Binder substitutions against a DUF1090 domain-containing protein

The binder covers a mostly helical surface of its target, a DUF1090 domain-containing protein from unclassified Betaproteobacteria. This surface is rich in arginine, with glutamates and small hydrophobic patches in between, and it extends onto neighbouring loops.

Target sequence: MRAASWGLALALACLPASAMTPEGREFLEIARRLEPVHCDKRKLRREIALAEAERRHDAAQAARARFDALGRKPETARLEARLAQLERRISDGKGGVRDPEDLEAISLQQRQAFYRCE

Starting binder sequence: MTFSDKEEVPEVILLVKEIFRRYRASGDTSPAGFQEFLRQIKEIAKSYAYFSKAVKELVKEINAQLDKFKSAEEAFEFIISELRRA

Modelled complex:
């Protein structure tokens, strides 16, 4: 009775997060914090592209200005710079991620962030 | 890979689907309407090629074939297939 409850219940609650490198964990944490900003930028890039395709140049220019303003916010710029530093540390030098556990977790987060950004 | 410059490919797929949806909803079956559909697809791809070398390479391959299609459905299926193979 006691052995079953402490084994099964804890297994469902715990992810083996210790398998990631410290740099990979920090990358994920910052990526999660930046997710709303990255989603807004992604939506604005879509607006720019659609407006340009439809020759609505004033709308494209207005959307571009909003996109650039997001990138100029001091906290956003600071987090993006840290994310870039971490990316270099976890990179395999070939556009991928060196550690397989970091790769799996980061890929999952990016895919989920994409689908959460309507 | 998560760090690949191919991350923009899913965005291009979304926009190609939107352009195709708008074209079909327009009810325009004229040759001029079809050419405008193709032009809009090329502009979407150009816009994202600035941000991604992978999209830039796909644009070259897509543009080489795009004007050979006689229907938006054929062109759409080709484009999506090429983008998903990347």

All structures and outcomes here are computed predictions, and none is a laboratory measurement. Every substitution is in the binder, and each variant is made from and compared with the running best, initially the starting design.

1. Changing glutamate 8 to methionine and glutamate 43 to serine increases predicted affinity. In the binder's first helix, Glu8 forms a salt bridge with target Arg45, which Met8 only grazes. In the second helix, Ser43 rests against target Ala53 as Glu43 does. Binder Glu11 gains packing against target Arg46, while some packing on target Leu50 and Ile90 is lost. These contacts do not readily explain the gain, and neither substitution can be credited alone. Both are carried forward.

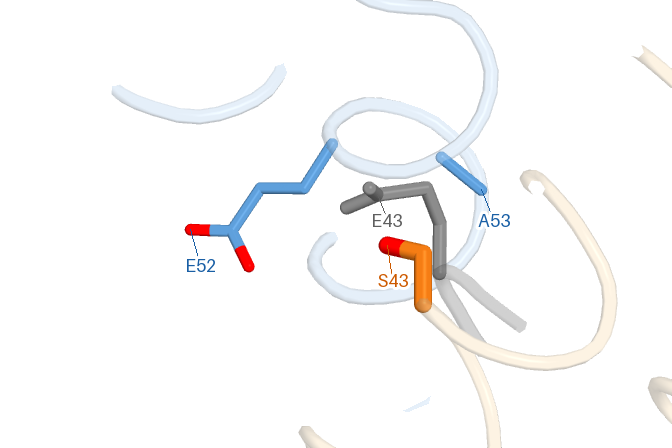
Glutamate 43 to serine, with the old side chain in gray, the new one in orange, and target Glu52 and Ala53 in blue. Dashes in these pictures mark polar contacts in a single prediction; the text goes by what most predictions agree on, which may be fewer bonds.

2. With phenylalanine 3 to tyrosine and glutamate 11 to lysine, the modelled interaction gets much weaker. In the running best, Phe3 lies among target Phe27, Glu87, Val97, Ile106 and Gln110, and Glu11 forms salt bridges with target Arg42 and Arg46. The variant cannot be placed reliably on the target. Repulsion between lysine and the arginines is a plausible cause, though the tyrosine may also contribute. Neither is kept.

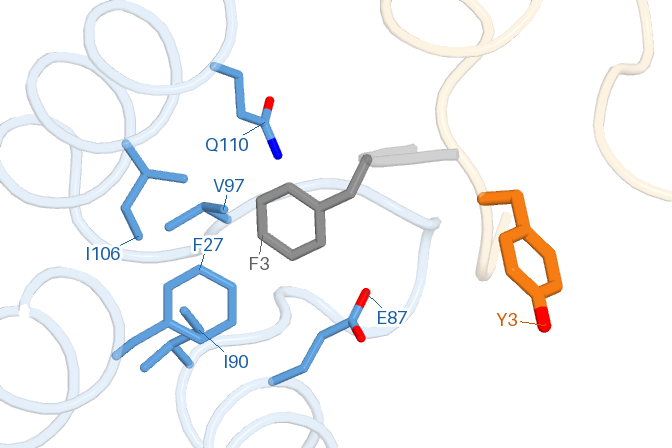
Phenylalanine 3 to tyrosine, laid onto the earlier pose, with target Phe27, Glu87, Ile90, Val97, Ile106 and Gln110.

3. Tyrosine 50 to proline leaves predicted affinity about the same. Neither residue keeps a steady contact with the target from this second-helix position, so there may be little to lose in this pose, despite proline's tendency to disturb helices. The running best stands.

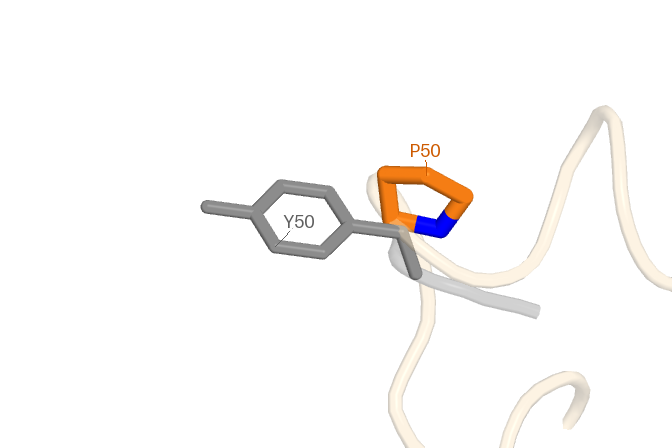
Tyrosine 50 to proline, with no target residue near enough to be drawn.

4. The calculation is indifferent to arginine 39 to valine. From the second helix, Arg39 hydrogen-bonds to the backbone of target Ala53 and lies against the similarly charged target Arg55. Valine loses the bond and only brushes Arg55, so relief of repulsion may offset the lost contacts. Arg39 stays.

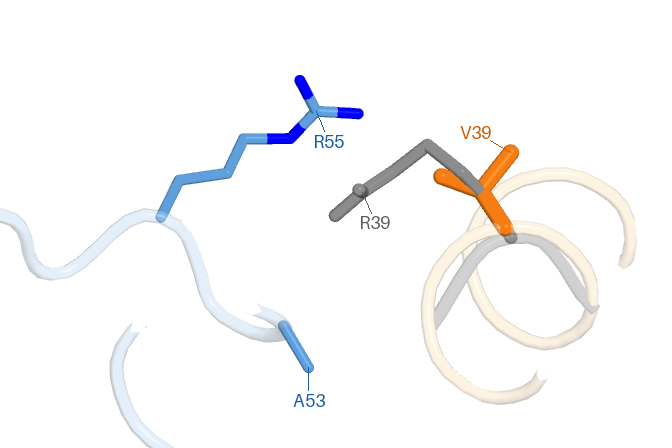
Arginine 39 to valine, beside target Ala53 and Arg55.

5. Arginine 22 to glutamate, together with arginine 39 to methionine, is strongly disfavored by the calculation. Arg22, in the first helix, packs against target Leu50 and forms a salt bridge with target Glu54. The variant gives up that charge pairing, along with the side chain that bonds to target Ala53, and no dependable pose emerges. This pair alone cannot separate the two effects, and it is dropped.

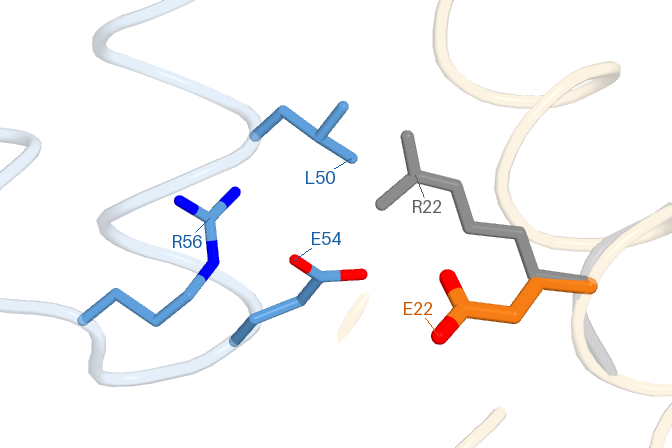
Arginine 22 to glutamate, overlaid on the earlier pose, with target Leu50, Glu54 and Arg56.

6. Arginine 22 to glutamate on its own sharply decreases predicted affinity. Again the binder finds no convincing placement, so this substitution is enough to account for the previous result. Although target Arg56 is nearby and might welcome an acid, the pairing with target Glu54 appears to matter more, and glutamate would turn that attraction into repulsion. Arg22 is retained.

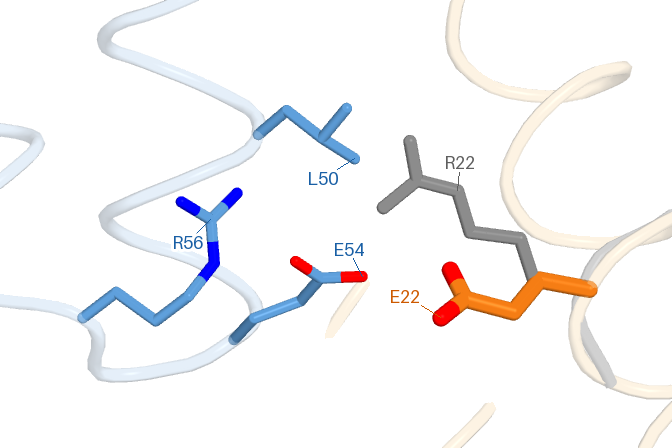
Arginine 22 to glutamate, laid onto the earlier pose near target Leu50, Glu54 and Arg56.

7. Serine 43 to valine makes little difference to the modelled interaction. Valine keeps the contact with target Ala53 and adds one with target Glu52, while binder Met1 comes to touch target Glu87. The extra packing brings no clear benefit, and Ser43 remains.

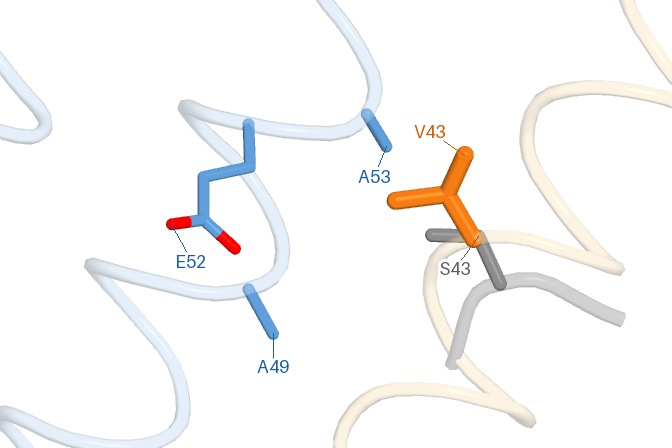
Serine 43 to valine, with target Ala49, Glu52 and Ala53.

8. Predicted affinity decreases steeply with glutamate 11 to tryptophan and arginine 22 to tryptophan. The bulky, neutral rings cannot reproduce the salt bridges from Glu11 to target Arg42 and Arg46, or from Arg22 to target Glu54, and the binder's position becomes uncertain. Lost charge pairing, crowding or both could be responsible. The variant is set aside.

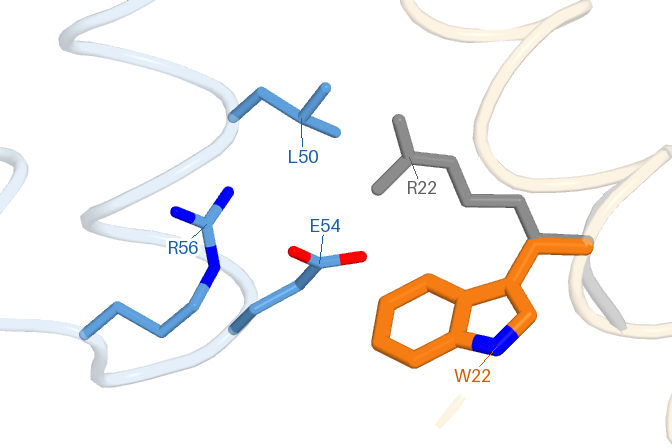
Arginine 22 to tryptophan, superimposed on the earlier pose, with target Leu50, Glu54 and Arg56.

9. Combining glutamate 11 to arginine with isoleucine 19 to methionine makes the modelled interaction far weaker. There is no trustworthy pose from which to read new contacts. Arg11 would bring positive charge up to target Arg42 and Arg46, a likely penalty, but replacing Ile19, which sits against target Leu50, may matter too. The running best is unchanged.

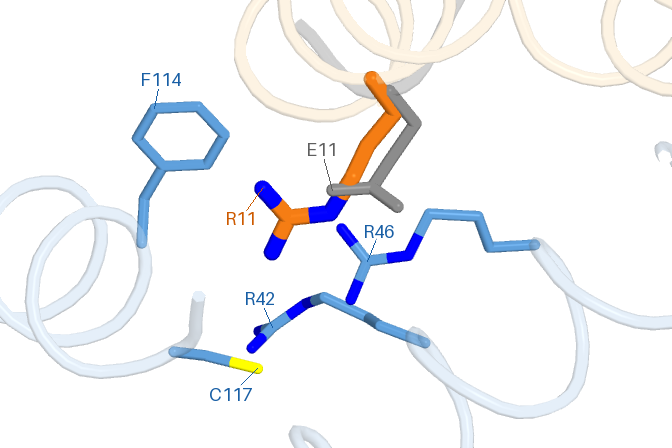
Glutamate 11 to arginine, with target Arg42, Arg46, Phe114 and Cys117.

10. Phenylalanine 3 to threonine is strongly favored by the calculation. The ring's packing against target Phe27, Val97, Ile106 and their neighbours gives way to backbone hydrogen bonds linking binder Thr3 and Ser4 to target Glu87. Binder Lys6 now meets target Gly95, and binder Glu7 hydrogen-bonds to target Gln110, although binder Glu11 loses its salt bridge with target Arg42. The smaller side chain probably lets the start of the first helix settle into a better fit. Thr3 is carried forward, alongside Met8 and Ser43.

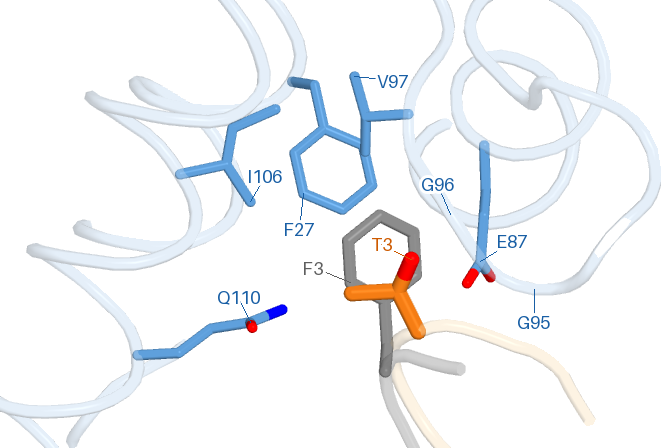
Phenylalanine 3 to threonine, with target Phe27, Glu87, Gly95, Gly96, Val97, Ile106 and Gln110.

11. With leucine 15 to valine, predicted affinity holds roughly steady. Both side chains reach from the first helix to target Arg46, Ala49 and Leu50, and a few contacts rearrange elsewhere. The shorter hydrophobic residue seems sufficient for this patch but offers no advantage, so Leu15 stays.

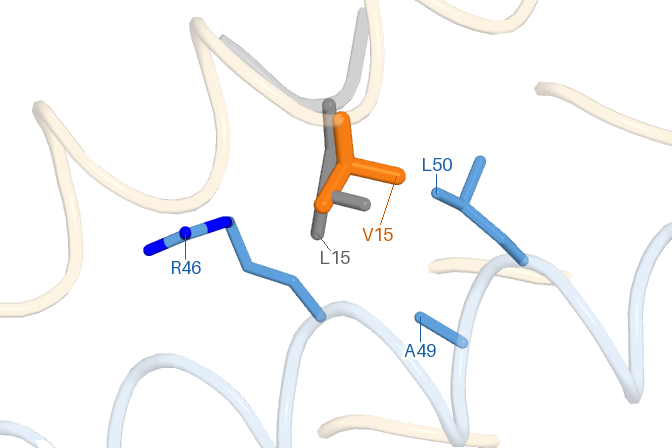
Leucine 15 to valine, with target Arg46, Ala49 and Leu50.

12. Arginine 39 to leucine is neither favored nor disfavored by the calculation. Leucine makes no lasting target contact, giving up the hydrogen bond to target Ala53 and the approach to target Arg55. As with valine, this suggests that Arg39 contributes little on balance. The substitution is not adopted.

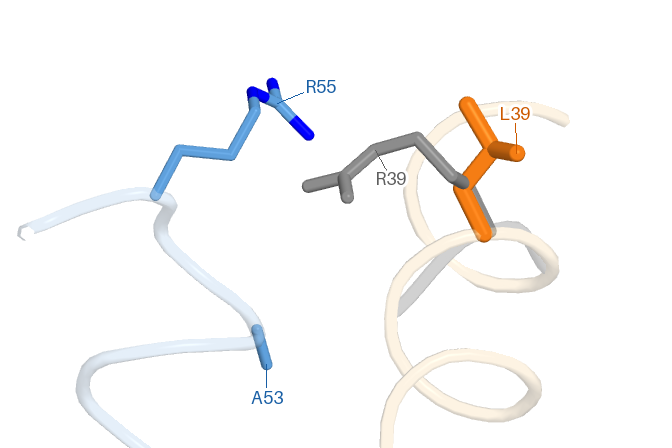
Arginine 39 to leucine, near target Ala53 and Arg55.

13. The modelled interaction gets weaker with phenylalanine 51 to serine. In the second helix, Phe51 packs against target Arg45, Ile48 and Phe67, whereas serine offers only a hydrogen bond to Arg45. The binder shifts, losing its backbone bonds to target Glu87 and its contact with target Gly95. A small polar group apparently cannot replace the ring's nonpolar surface, and Phe51 is kept.

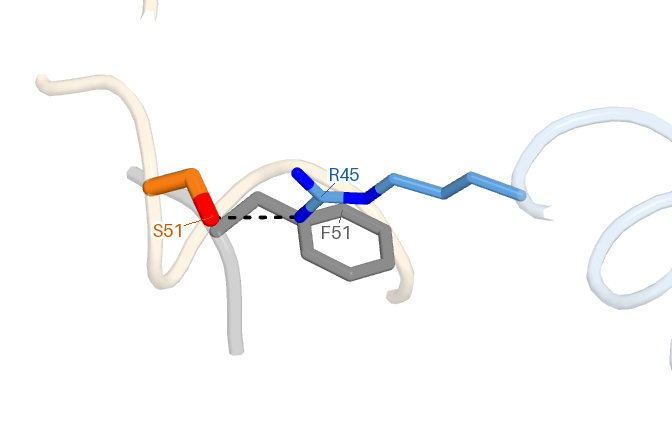
Phenylalanine 51 to serine beside target Arg45, with the old binder laid onto the new pose.

14. Tyrosine 50 to proline, now in the design carrying Thr3, decreases predicted affinity. Here Tyr50 leans on target Arg64, a contact it lacks in the design used for variant 3, and proline does not maintain it. The pose moves, and the first helix loses its links to target Glu87 and Gly95. The cost may lie in this wider rearrangement, making it dependent on the surrounding sequence. Tyr50 remains.

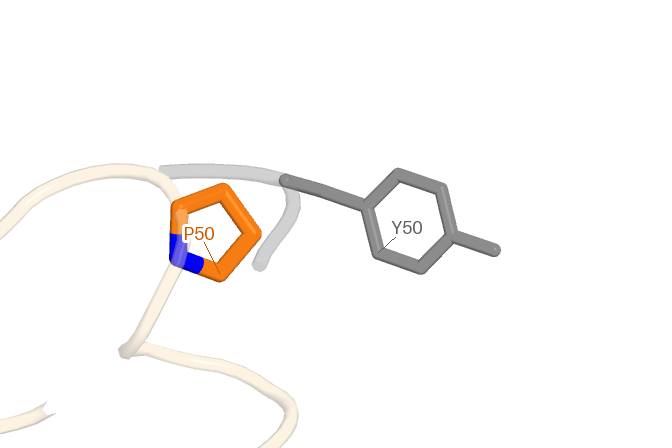
Tyrosine 50 to proline, with the old binder laid onto the new pose and no target residue close enough to draw.

15. Lysine 6 to isoleucine leaves the modelled interaction essentially level. Either residue lies against target Gly95 in a loop, and binder Thr3 gains a further hydrogen bond to target Glu87. The loop contact does not seem to need a positive charge. The running best keeps Lys6.

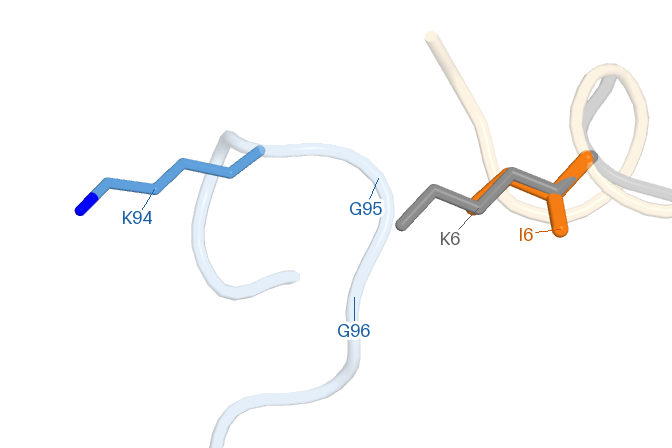
Lysine 6 to isoleucine, with target Lys94, Gly95 and Gly96.

16. The calculation heavily disfavors glutamate 11 to glutamine paired with glutamate 36 to tyrosine. In the running best, Glu11 forms a salt bridge with target Arg45, and Glu36, in the second helix, forms one with target Arg55. Hydrogen bonds take their place, from Gln11 to target Arg46 and from Tyr36 to the backbone of target Glu54. The binder also shifts, losing contacts with target Glu87 and Gly95. Neutral groups seem to suit this arginine-rich surface less well than acids, though each substitution's share is unknown. Both are dropped.

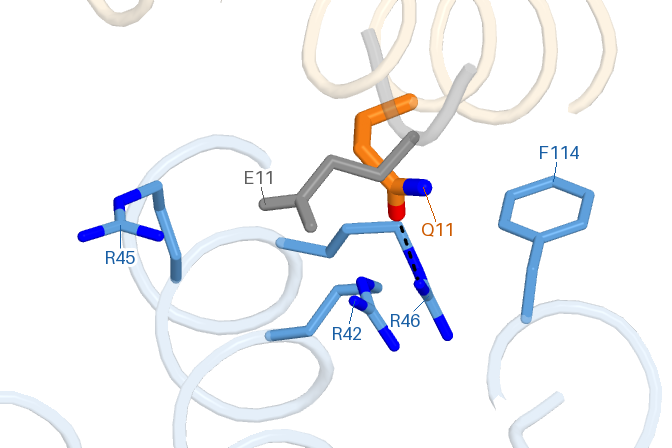
Glutamate 11 to glutamine, with target Arg42, Arg45, Arg46 and Phe114.

17. Leucine 15 to valine plus tyrosine 50 to proline produces no appreciable change in predicted affinity. Val15 preserves the packing on target Arg46, Ala49 and Leu50, and this time Pro50 keeps contact with target Arg64. The bonds to target Glu87 also survive, which may explain the difference from variant 14, although the contacts do not show how valine makes this possible. Neither substitution is carried forward.

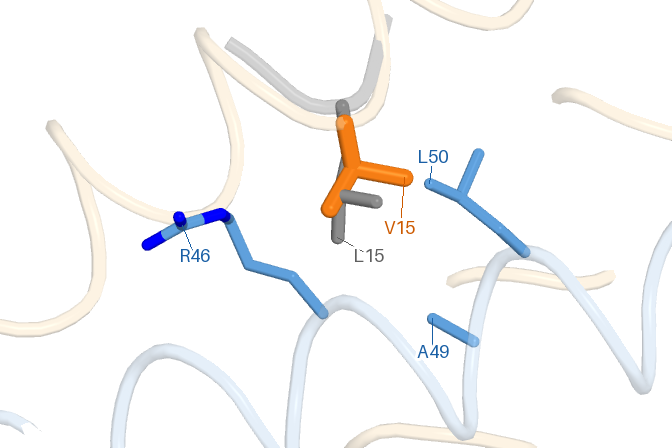
Leucine 15 to valine, beside target Arg46, Ala49 and Leu50.

The best design overall is variant 10, which combines phenylalanine 3 to threonine, glutamate 8 to methionine and glutamate 43 to serine. Its predicted affinity is far above that of the start, and its interface is modelled with confidence.

Final binder sequence: MTTSDKEMVPEVILLVKEIFRRYRASGDTSPAGFQEFLRQIKSIAKSYAYFSKAVKELVKEINAQLDKFKSAEEAFEFIISELRRA

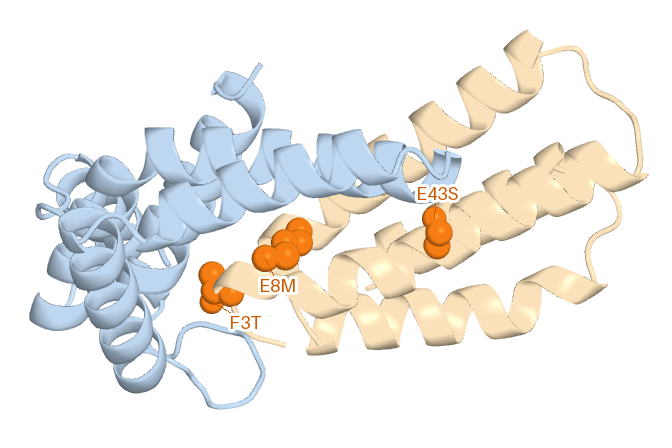
The whole final complex, with the target in pale blue, the binder in pale orange and the side chains that differ from the start as orange spheres.

Against this target, the predictions favor matched charges around a patch of hydrophobic packing. The clearest single-position evidence supports threonine over phenylalanine at binder position 3, where the backbone bonds to target Glu87; arginine at 22, facing target Glu54; and a large hydrophobic ring at 51, against target Arg45, Ile48 and Phe67. Glutamates at binder positions 11 and 36 also appear preferred opposite the target's arginines, although neither is tested alone.

The predictions allow leucine or valine at binder position 15 and tolerate some variety at 6, 39 and 43. Tyrosine is the safer choice at 50, where proline's effect depends on the rest of the sequence. They argue against an acid at 22, a small polar residue at 51, and combinations that remove or reverse the negative charge at 11.